The binder covers a helical patch on bacterial large ribosomal subunit protein bL17, where tyrosines, valines and alanines form a hydrophobic surface bordered mostly by lysines and arginines. All structures and binding outcomes here are computed, not measured.

Target sequence: MRHRVPGHHLNRAADQKKALMRALSTELLRHDEIETTLAKAKAVQAVAERLITKGKHGSGVGDYKALYEKAKNGDVEAAKNVARVVHLRRQVSAFVYDKDVVKRVFDEIAPRYKERQGGYTRIIKIGPRRGDNTEMALIQLV

Starting design, a 77-residue minibinder: SKEKIAKEIYNILVKEFNLKDDEKKRKVIYKNVKKVVETDEFDIDLMVDLADVGFSEEEQIRIMGIMSDLWEKLKKQ

The predicted pose of the binder on its target:
Amino acid sequence: MRHRVPGHHLNRAADQKKALMRALSTELLRHDEIETTLAKAKAVQAVAERLITKGKHGSGVGDYKALYEKAKNGDVEAAKNVARVVHLRRQVSAFVYDKDVVKRVFDEIAPRYKERQGGYTRIIKIGPRRGDNTEMALIQLV
Amino acid sequence: SKEKIAKEIYNILVKEFNLKDDEKKRKVIYKNVKKVVETDEFDIDLMVDLADVGFSEEEQIRIMGIMSDLWEKLKKQ
């Protein structure tokens, strides 16, 4: 009897859901706004806000050239700041494959919310669509 | 020329970090050196590229620091 390798097909639905969340969050962060189902908007809201939070924690460290020089010369705080930013950028890049969107998160989006703690997105219910009555929503960066 | 300067910095870094037999790391180093020489900018994505090909945090800091020192010295010539 041929022995099948267990596990290969158990993750297909989870992989499809992850790919959907990647696609939706990438488009939200690219365009500031997307239209989708209410269920998908709620799911992507959590993902997008976590990515923006990482962007905030990895921003505002000033001149990277100066930080590199200080870290090379033994400045412990500069070295910690560089490592933190690299780590956070790698975490966002592991999910958002489009490098231009990753840069936008850190250089453009996160600075908008420097003084804000959470609540970077909002969901606007726009009613059921015809056919199947699925509740539709607009999700926006605030 | 900027191309000559970029090659000089690249060769120094390849020797300093023993990269002769590591094409993947050499390609990232050369890409980063060219970007710095062409733009006179040091952004954090240069460090991310180094991390992605397996340089340690210490190596990342040393590479970027050495690259900065060499570029500042050589661009004045």
């Amino acid at each position: 009897m041929r022995h099948r390798v267990p596990g290969h097909h158990l993750n297909r639905a989870a992989d499809q859901k992850k790919a959907l969340m990647r696609a939706l969050s990438t488009e939200l962060l690219r365009h500031d706004e997307i239209e989708t189902t209410l269920a998908k908007a709620k799911a992507v809201q959590a993902v997008a806000e976590r990515l923006i939070t990482k962007g905030k924690h990895g921003s505002g460290v000033g001149d990277y050239k100066a930080l590199y020089e200080k870290a090379k010369n033994g400045d412990v705080e500069a070295a910690k700041n560089v490592a933190r930013v690299v780590h956070l950028r790698r975490q966002v890049s592991a999910f958002v494959y489009d490098k231009d969107v990753v840069k936008r998160v850190f250089d453009e989006i996160a600075p908008r919310y420097k003084e804000r703690q959470g609540g970077y997105t909002r969901i606007i219910k726009i009613g059921p669509r015809r056919g199947d009555n699925t509740e539709m929503a607009l999700i926006q960066l605030v | 020329s900027k191309e000559k300067i970029a090659k000089e910095i690249y060769n120094i870094l390849v020797k300093e970090f023993n990269l002769k037999d590591d094409e993947k790391k050499r390609k990232v180093i050369y890409k980063n050196v060219k970007k710095v020489v062409e733009t006179d900018e040091f952004d954090i994505d240069l460090m991310v590229d180094l991390a992605d090909v397996g340089f340690s945090e210490e190596e990342q800091i040393r590479i970027m620091g050495i690259m900065s020192d060499l570029w500042e010295k050589l661009k004045k010539q």

The binder meets this patch with helix 3, the loop before it, and helix 4. Mutations always refer to the binder, and each variant is built on the running best, initially the starting design.

## Variant 1: F42S/D69N

The predicted effect of F42S/D69N on affinity is detrimental. In the binder's loop, F42 rests against target K65 and Y68, while D69 on helix 4 forms a salt bridge with target K72, near the like-charged E69. The variant cannot be placed reliably and is dropped. Losing either the aromatic ring or the charge could be responsible.

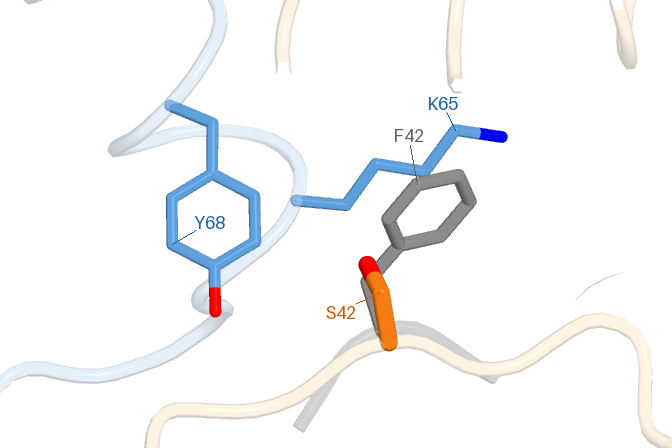
F42S overlaid on the earlier pose, with the old side chain gray, the new one orange, and target K65 and Y68 blue. Only one of the repeated predictions is pictured each time, with dashes for its possible hydrogen bonds; the discussion ignores those that don't recur across predictions.

## Variant 2: E57W/I61E

With E57W/I61E, contact with the target should weaken greatly. On binder helix 4, E57 only grazes target A83, but I61 nestles against target A71, K72 and A79. No convincing complex emerges, and the pair is discarded. I suspect the cost of burying a carboxylate at position 61, although the bulky tryptophan may contribute.

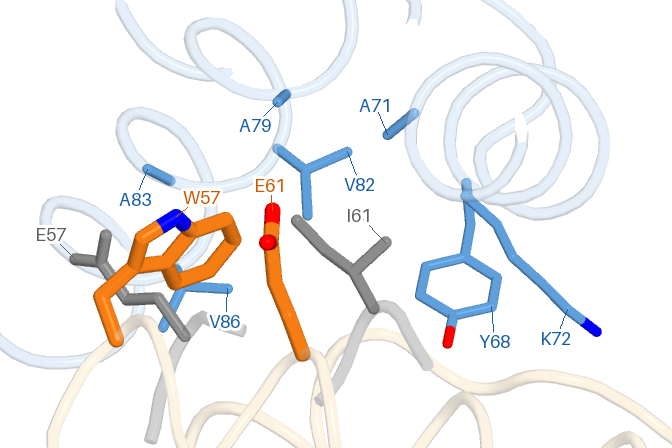
E57W/I61E beside target residues including A71, K72, A79 and A83.

## Variant 3: D52Y

D52Y is predicted to be affinity-reducing and is not kept. D52 on binder helix 3 pairs with target R90. The variant's pose is uncertain, but a neutral tyrosine cannot supply that salt bridge, which probably explains the loss.

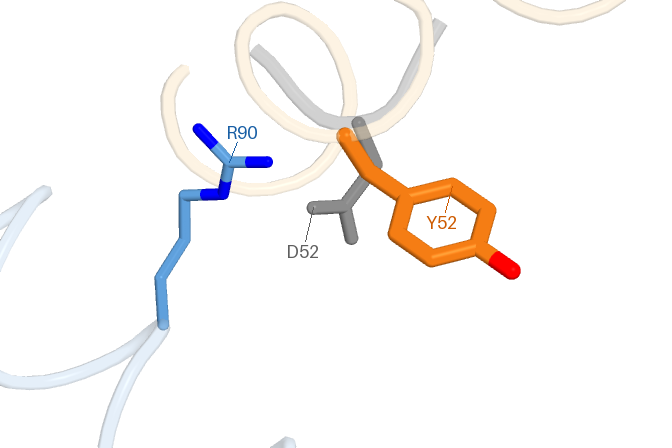
D52Y next to target R90.

## Variant 4: K75R

Once K75R is made, the modelled interaction is roughly preserved. Lysine and arginine at this helix 4 position both put a positive charge near target K65, so any repulsion presumably remains. The running best keeps K75.

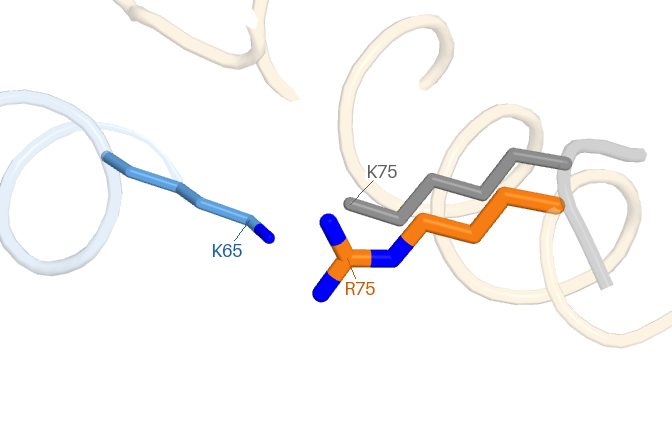
K75R next to target K65.

## Variant 5: M64L

With M64L, the binder is expected to bind worse. M64 on helix 4 lies against target Y68, and the leucine variant has no dependable pose. Both side chains are hydrophobic, so the difference may be shape, methionine being unbranched and more flexible. Leucine is not adopted.

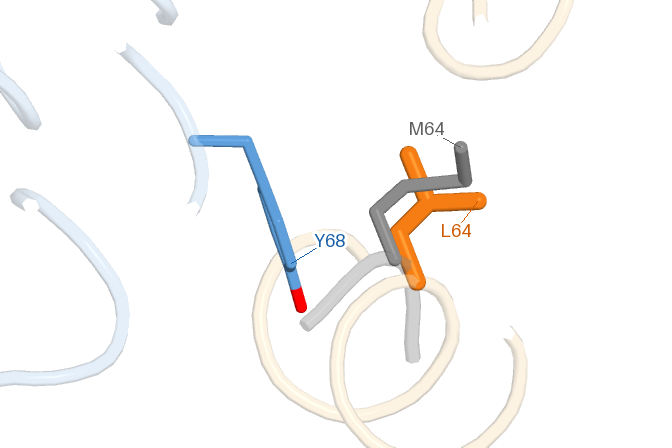
M64L beside target Y68.

## Variant 6: I44L

Following I44L, predicted affinity decreases. I44 on binder helix 3 fits among target Y64, V85, V86 and R89. Leucine merely moves a branch one carbon outward, yet the complex becomes uncertain, suggesting a site sensitive to shape. I44 stays.

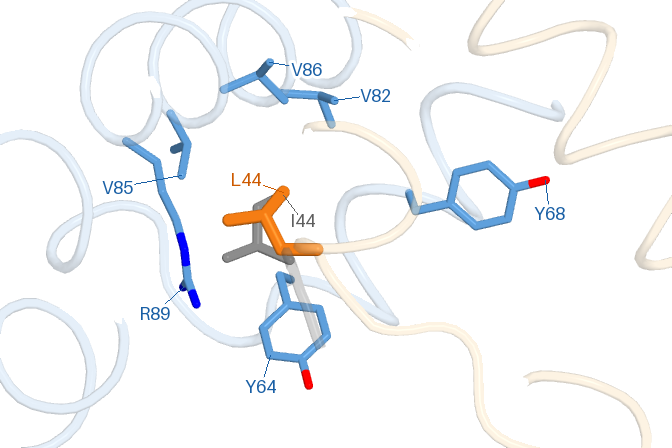
I44L among target residues including Y64, V85, V86 and R89.

## Variant 7: F42Y

The computed effect of F42Y on affinity is beneficial, and this variant becomes the running best. The tyrosine leans on target K65 and Y68 just as phenylalanine does. Its hydroxyl may suit the polar edge of the patch, but the contacts themselves do not explain the gain.

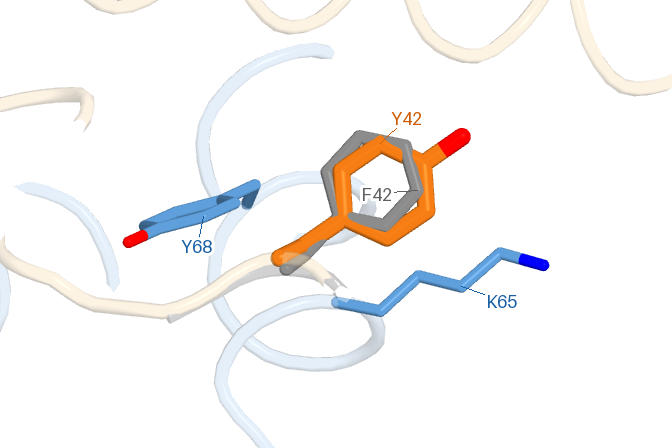
F42Y with target K65 and Y68.

## Variant 8: D43Q/D69N

When D43Q/D69N is applied, binding is expected to weaken. Binder loop residue D43 hydrogen-bonds through its backbone to target Y68, something glutamine could in principle also do. Asparagine, however, cannot keep the salt bridge from binder D69 to target K72. The variant lacks a trustworthy pose and is dropped. D69N also features in variant 1, which makes it a suspect, but neither variant isolates it.

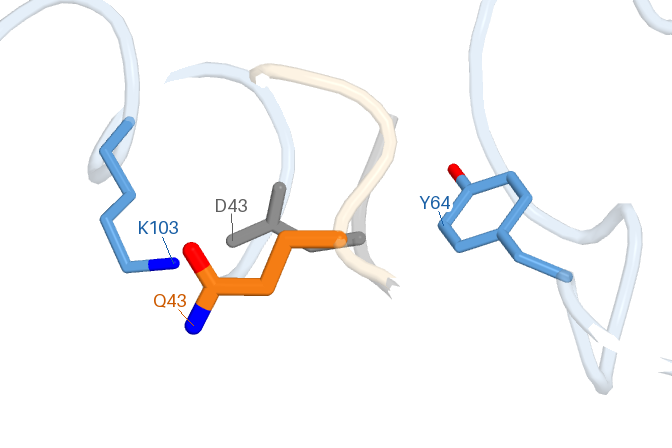
D43Q with target Y64 and K103.

## Variant 9: S68E

S68E is modelled as affinity-enhancing and joins F42Y in the running best. On binder helix 4, serine's hydrogen bond to target E69 gives way to a salt bridge with target K72, which plausibly outweighs placing an acid near that same E69.

The wider interface shifts too, and may share in the gain. Binder M47 now reaches target Y64 and V86, and the backbone of binder G65 hydrogen-bonds to target Y68. Meanwhile the loop loosens: Y42 leaves target K65 and Y68, and binder D43 loses its backbone hydrogen bond.

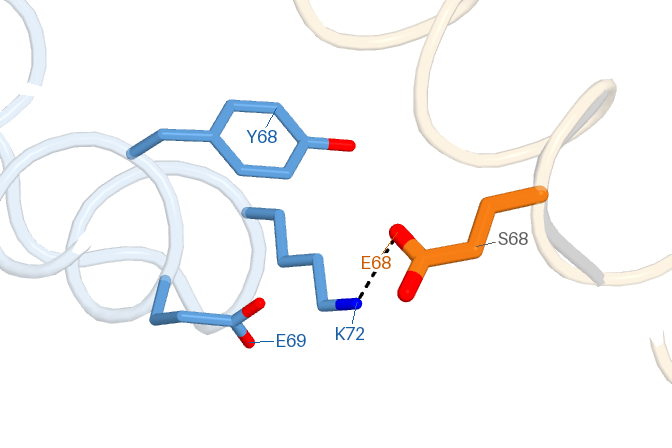
S68E near target Y68, E69 and K72, with the old binder overlaid on the new pose.

## Variant 10: N32F

Once N32F is made, the predicted interaction is severely undermined. N32 on binder helix 2 has no persistent contact with the target, yet the variant cannot be positioned with confidence. The contacts offer no explanation, though an effect on the binder's own fold is conceivable. N32 is retained.

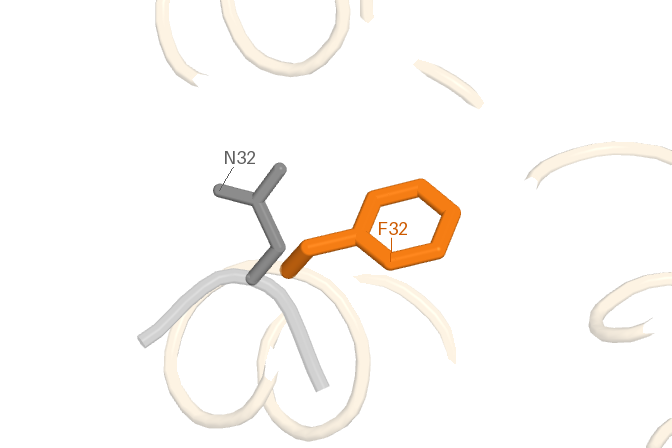
N32F, with no target residue close enough to be drawn.

## Variant 11: D45G/M47I

With D45G/M47I, the binder is predicted to bind far worse. On helix 3, D45 forms a salt bridge with target R89, and M47 spreads across target Y64, Y68 and V86. Glycine removes the charge and tends to destabilize helices, while isoleucine has less reach than methionine. Either could account for the absence of a credible complex, and neither is kept.

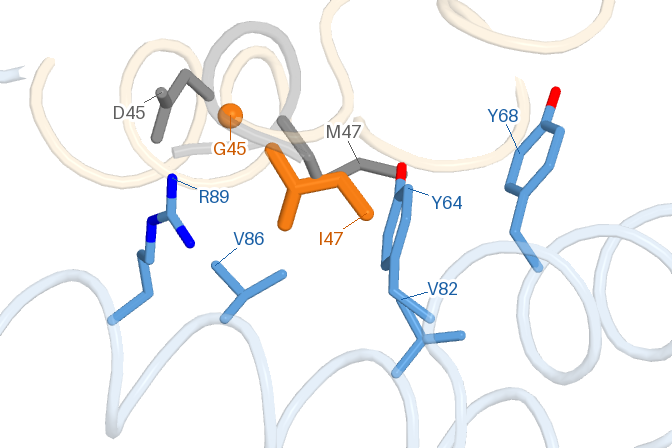
D45G/M47I overlaid on the earlier pose, with target Y64, Y68, V82, V86 and R89.

## Variant 12: M64A

Following M64A, computed affinity falls below that of the running best, which stays unchanged. Alanine still touches target Y68, and binder I61 gains a backbone hydrogen bond to that tyrosine. My reading is that a methyl group covers the ring less well than methionine, and the new bond does not compensate.

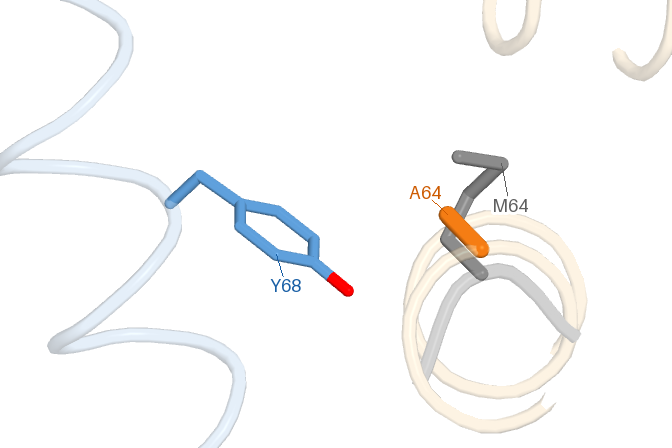
M64A beside target Y68.

## Variant 13: D52A/M64T

The expected effect of D52A/M64T on affinity is strongly detrimental. Alanine removes the salt bridge to target R90, and threonine replaces the methionine against target Y68 with something short and polar. No reliable pose results, and the pair is set aside. Single mutations have already shown both positions to be sensitive, so both may contribute.

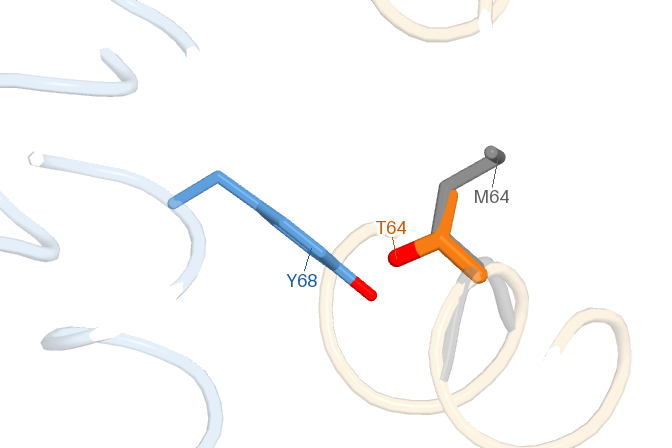
M64T overlaid on the earlier pose, beside target Y68.

## Variant 14: E68Q

When E68Q is applied, predicted binding persists essentially unchanged. Glutamine gives up the salt bridge to target K72, but avoids the like-charge encounter with target E69 and hydrogen-bonds to the backbone of target K65. Binder Y42 and D43 recover their loop contacts, while M47 withdraws from target Y64 and V86, and binder E57 from target A83. These exchanges seem to cancel, and the running best keeps E68.

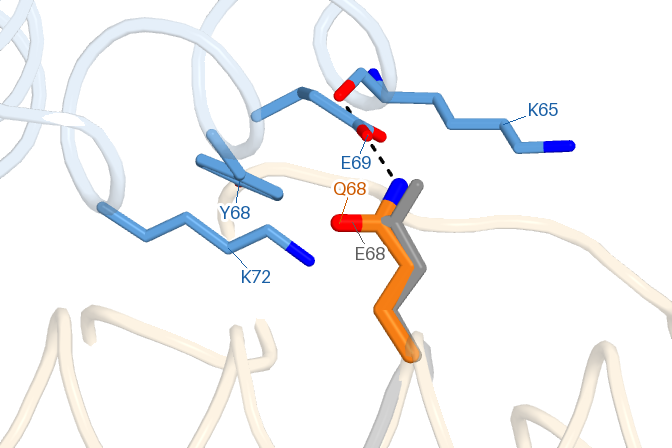
E68Q near target K65, Y68, E69 and K72, with the old binder overlaid on the new pose.

## Variant 15: M47K/I63M

M47K/I63M is predicted to be sharply affinity-reducing and is discarded. Binder M47 sits against target Y64, Y68 and V86, whereas I63 on binder helix 4 makes no lasting target contact. The variant's placement is unresolved. A charge on that hydrophobic surface is the likelier cause, though I63M could disturb the binder itself.

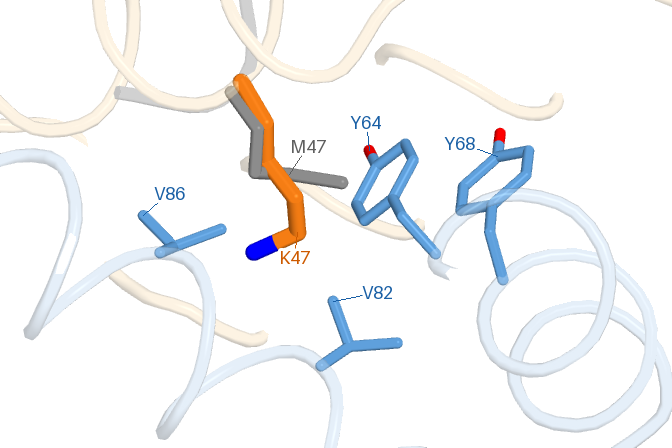
M47K with target Y64, Y68, V82 and V86.

## Variant 16: D52E/M64I

Once D52E/M64I is made, the modelled interaction is greatly weakened. Both mutations are conservative, yet no well-defined complex remains. The longer acid may pair poorly with target R90, or the branched isoleucine may fit poorly against target Y68, as leucine seems to. Neither is carried forward.

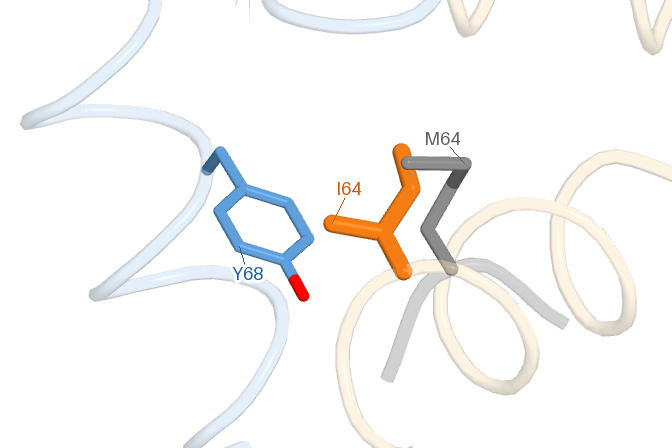
M64I beside target Y68.

## Variant 17: M64A/E68M

With M64A/E68M, the binder is expected to bind better, and both mutations are kept. Binder A64 has no consistent target contact, while binder M68 lies against target Y68 and E69 in place of the glutamate's bridge to target K72. The loop contacts of binder Y42 and D43 return. Binder M47 loses target Y64 and V86, and binder V48 loses target R90.

Since M64A alone is unfavorable on the same running best, E68M makes the difference in this pair. The new methionine plausibly takes over the job of covering target Y68. Whether it needs the room left by alanine is untested.

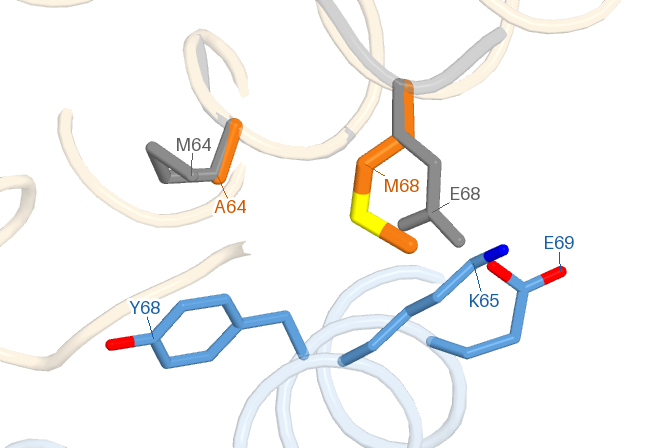
M64A/E68M near target K65, Y68 and E69, with the old binder overlaid on the new pose.

## The overall best

Variant 17 is the overall best, carrying F42Y/M64A/S68M relative to the start. It is predicted to bind far better than the starting design, with a confidently modelled interface.

Final sequence: SKEKIAKEIYNILVKEFNLKDDEKKRKVIYKNVKKVVETDEYDIDLMVDLADVGFSEEEQIRIAGIMMDLWEKLKKQ

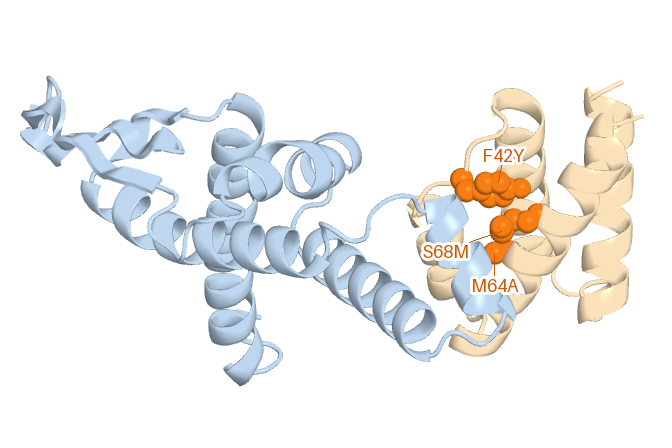
The final complex, with the target pale blue, the binder pale orange, and side chains that differ from the start as orange spheres.

## What this target wants

The predictions favor hydrophobic cover over target Y68 and the neighboring valines and alanines. Binder Y42, M47 and M68 surround that tyrosine, and the backbone of binder D43 hydrogen-bonds to it. Tyrosine is preferred to phenylalanine at position 42, and helix 4 appears to need a methionine against the target ring, from position 64 or 68. Binder I44, V48, A51 and I61 supply further aliphatic packing.

Around this core, the best model sets acids against the target's basic rim: binder D45, D52, D69 and E72 pair with target R89, R90, K72 and K65, respectively. Aspartate at binder position 52 has the most direct support.

The predictions argue against leucine at binder positions 44 and 64, phenylalanine at 32, and shrinking 64 without replacing its packing. Less certainly, because the mutations come in pairs, they also disfavor charges at 47 or 61, losing the ring at 42, and removing the acids at 45 or 69.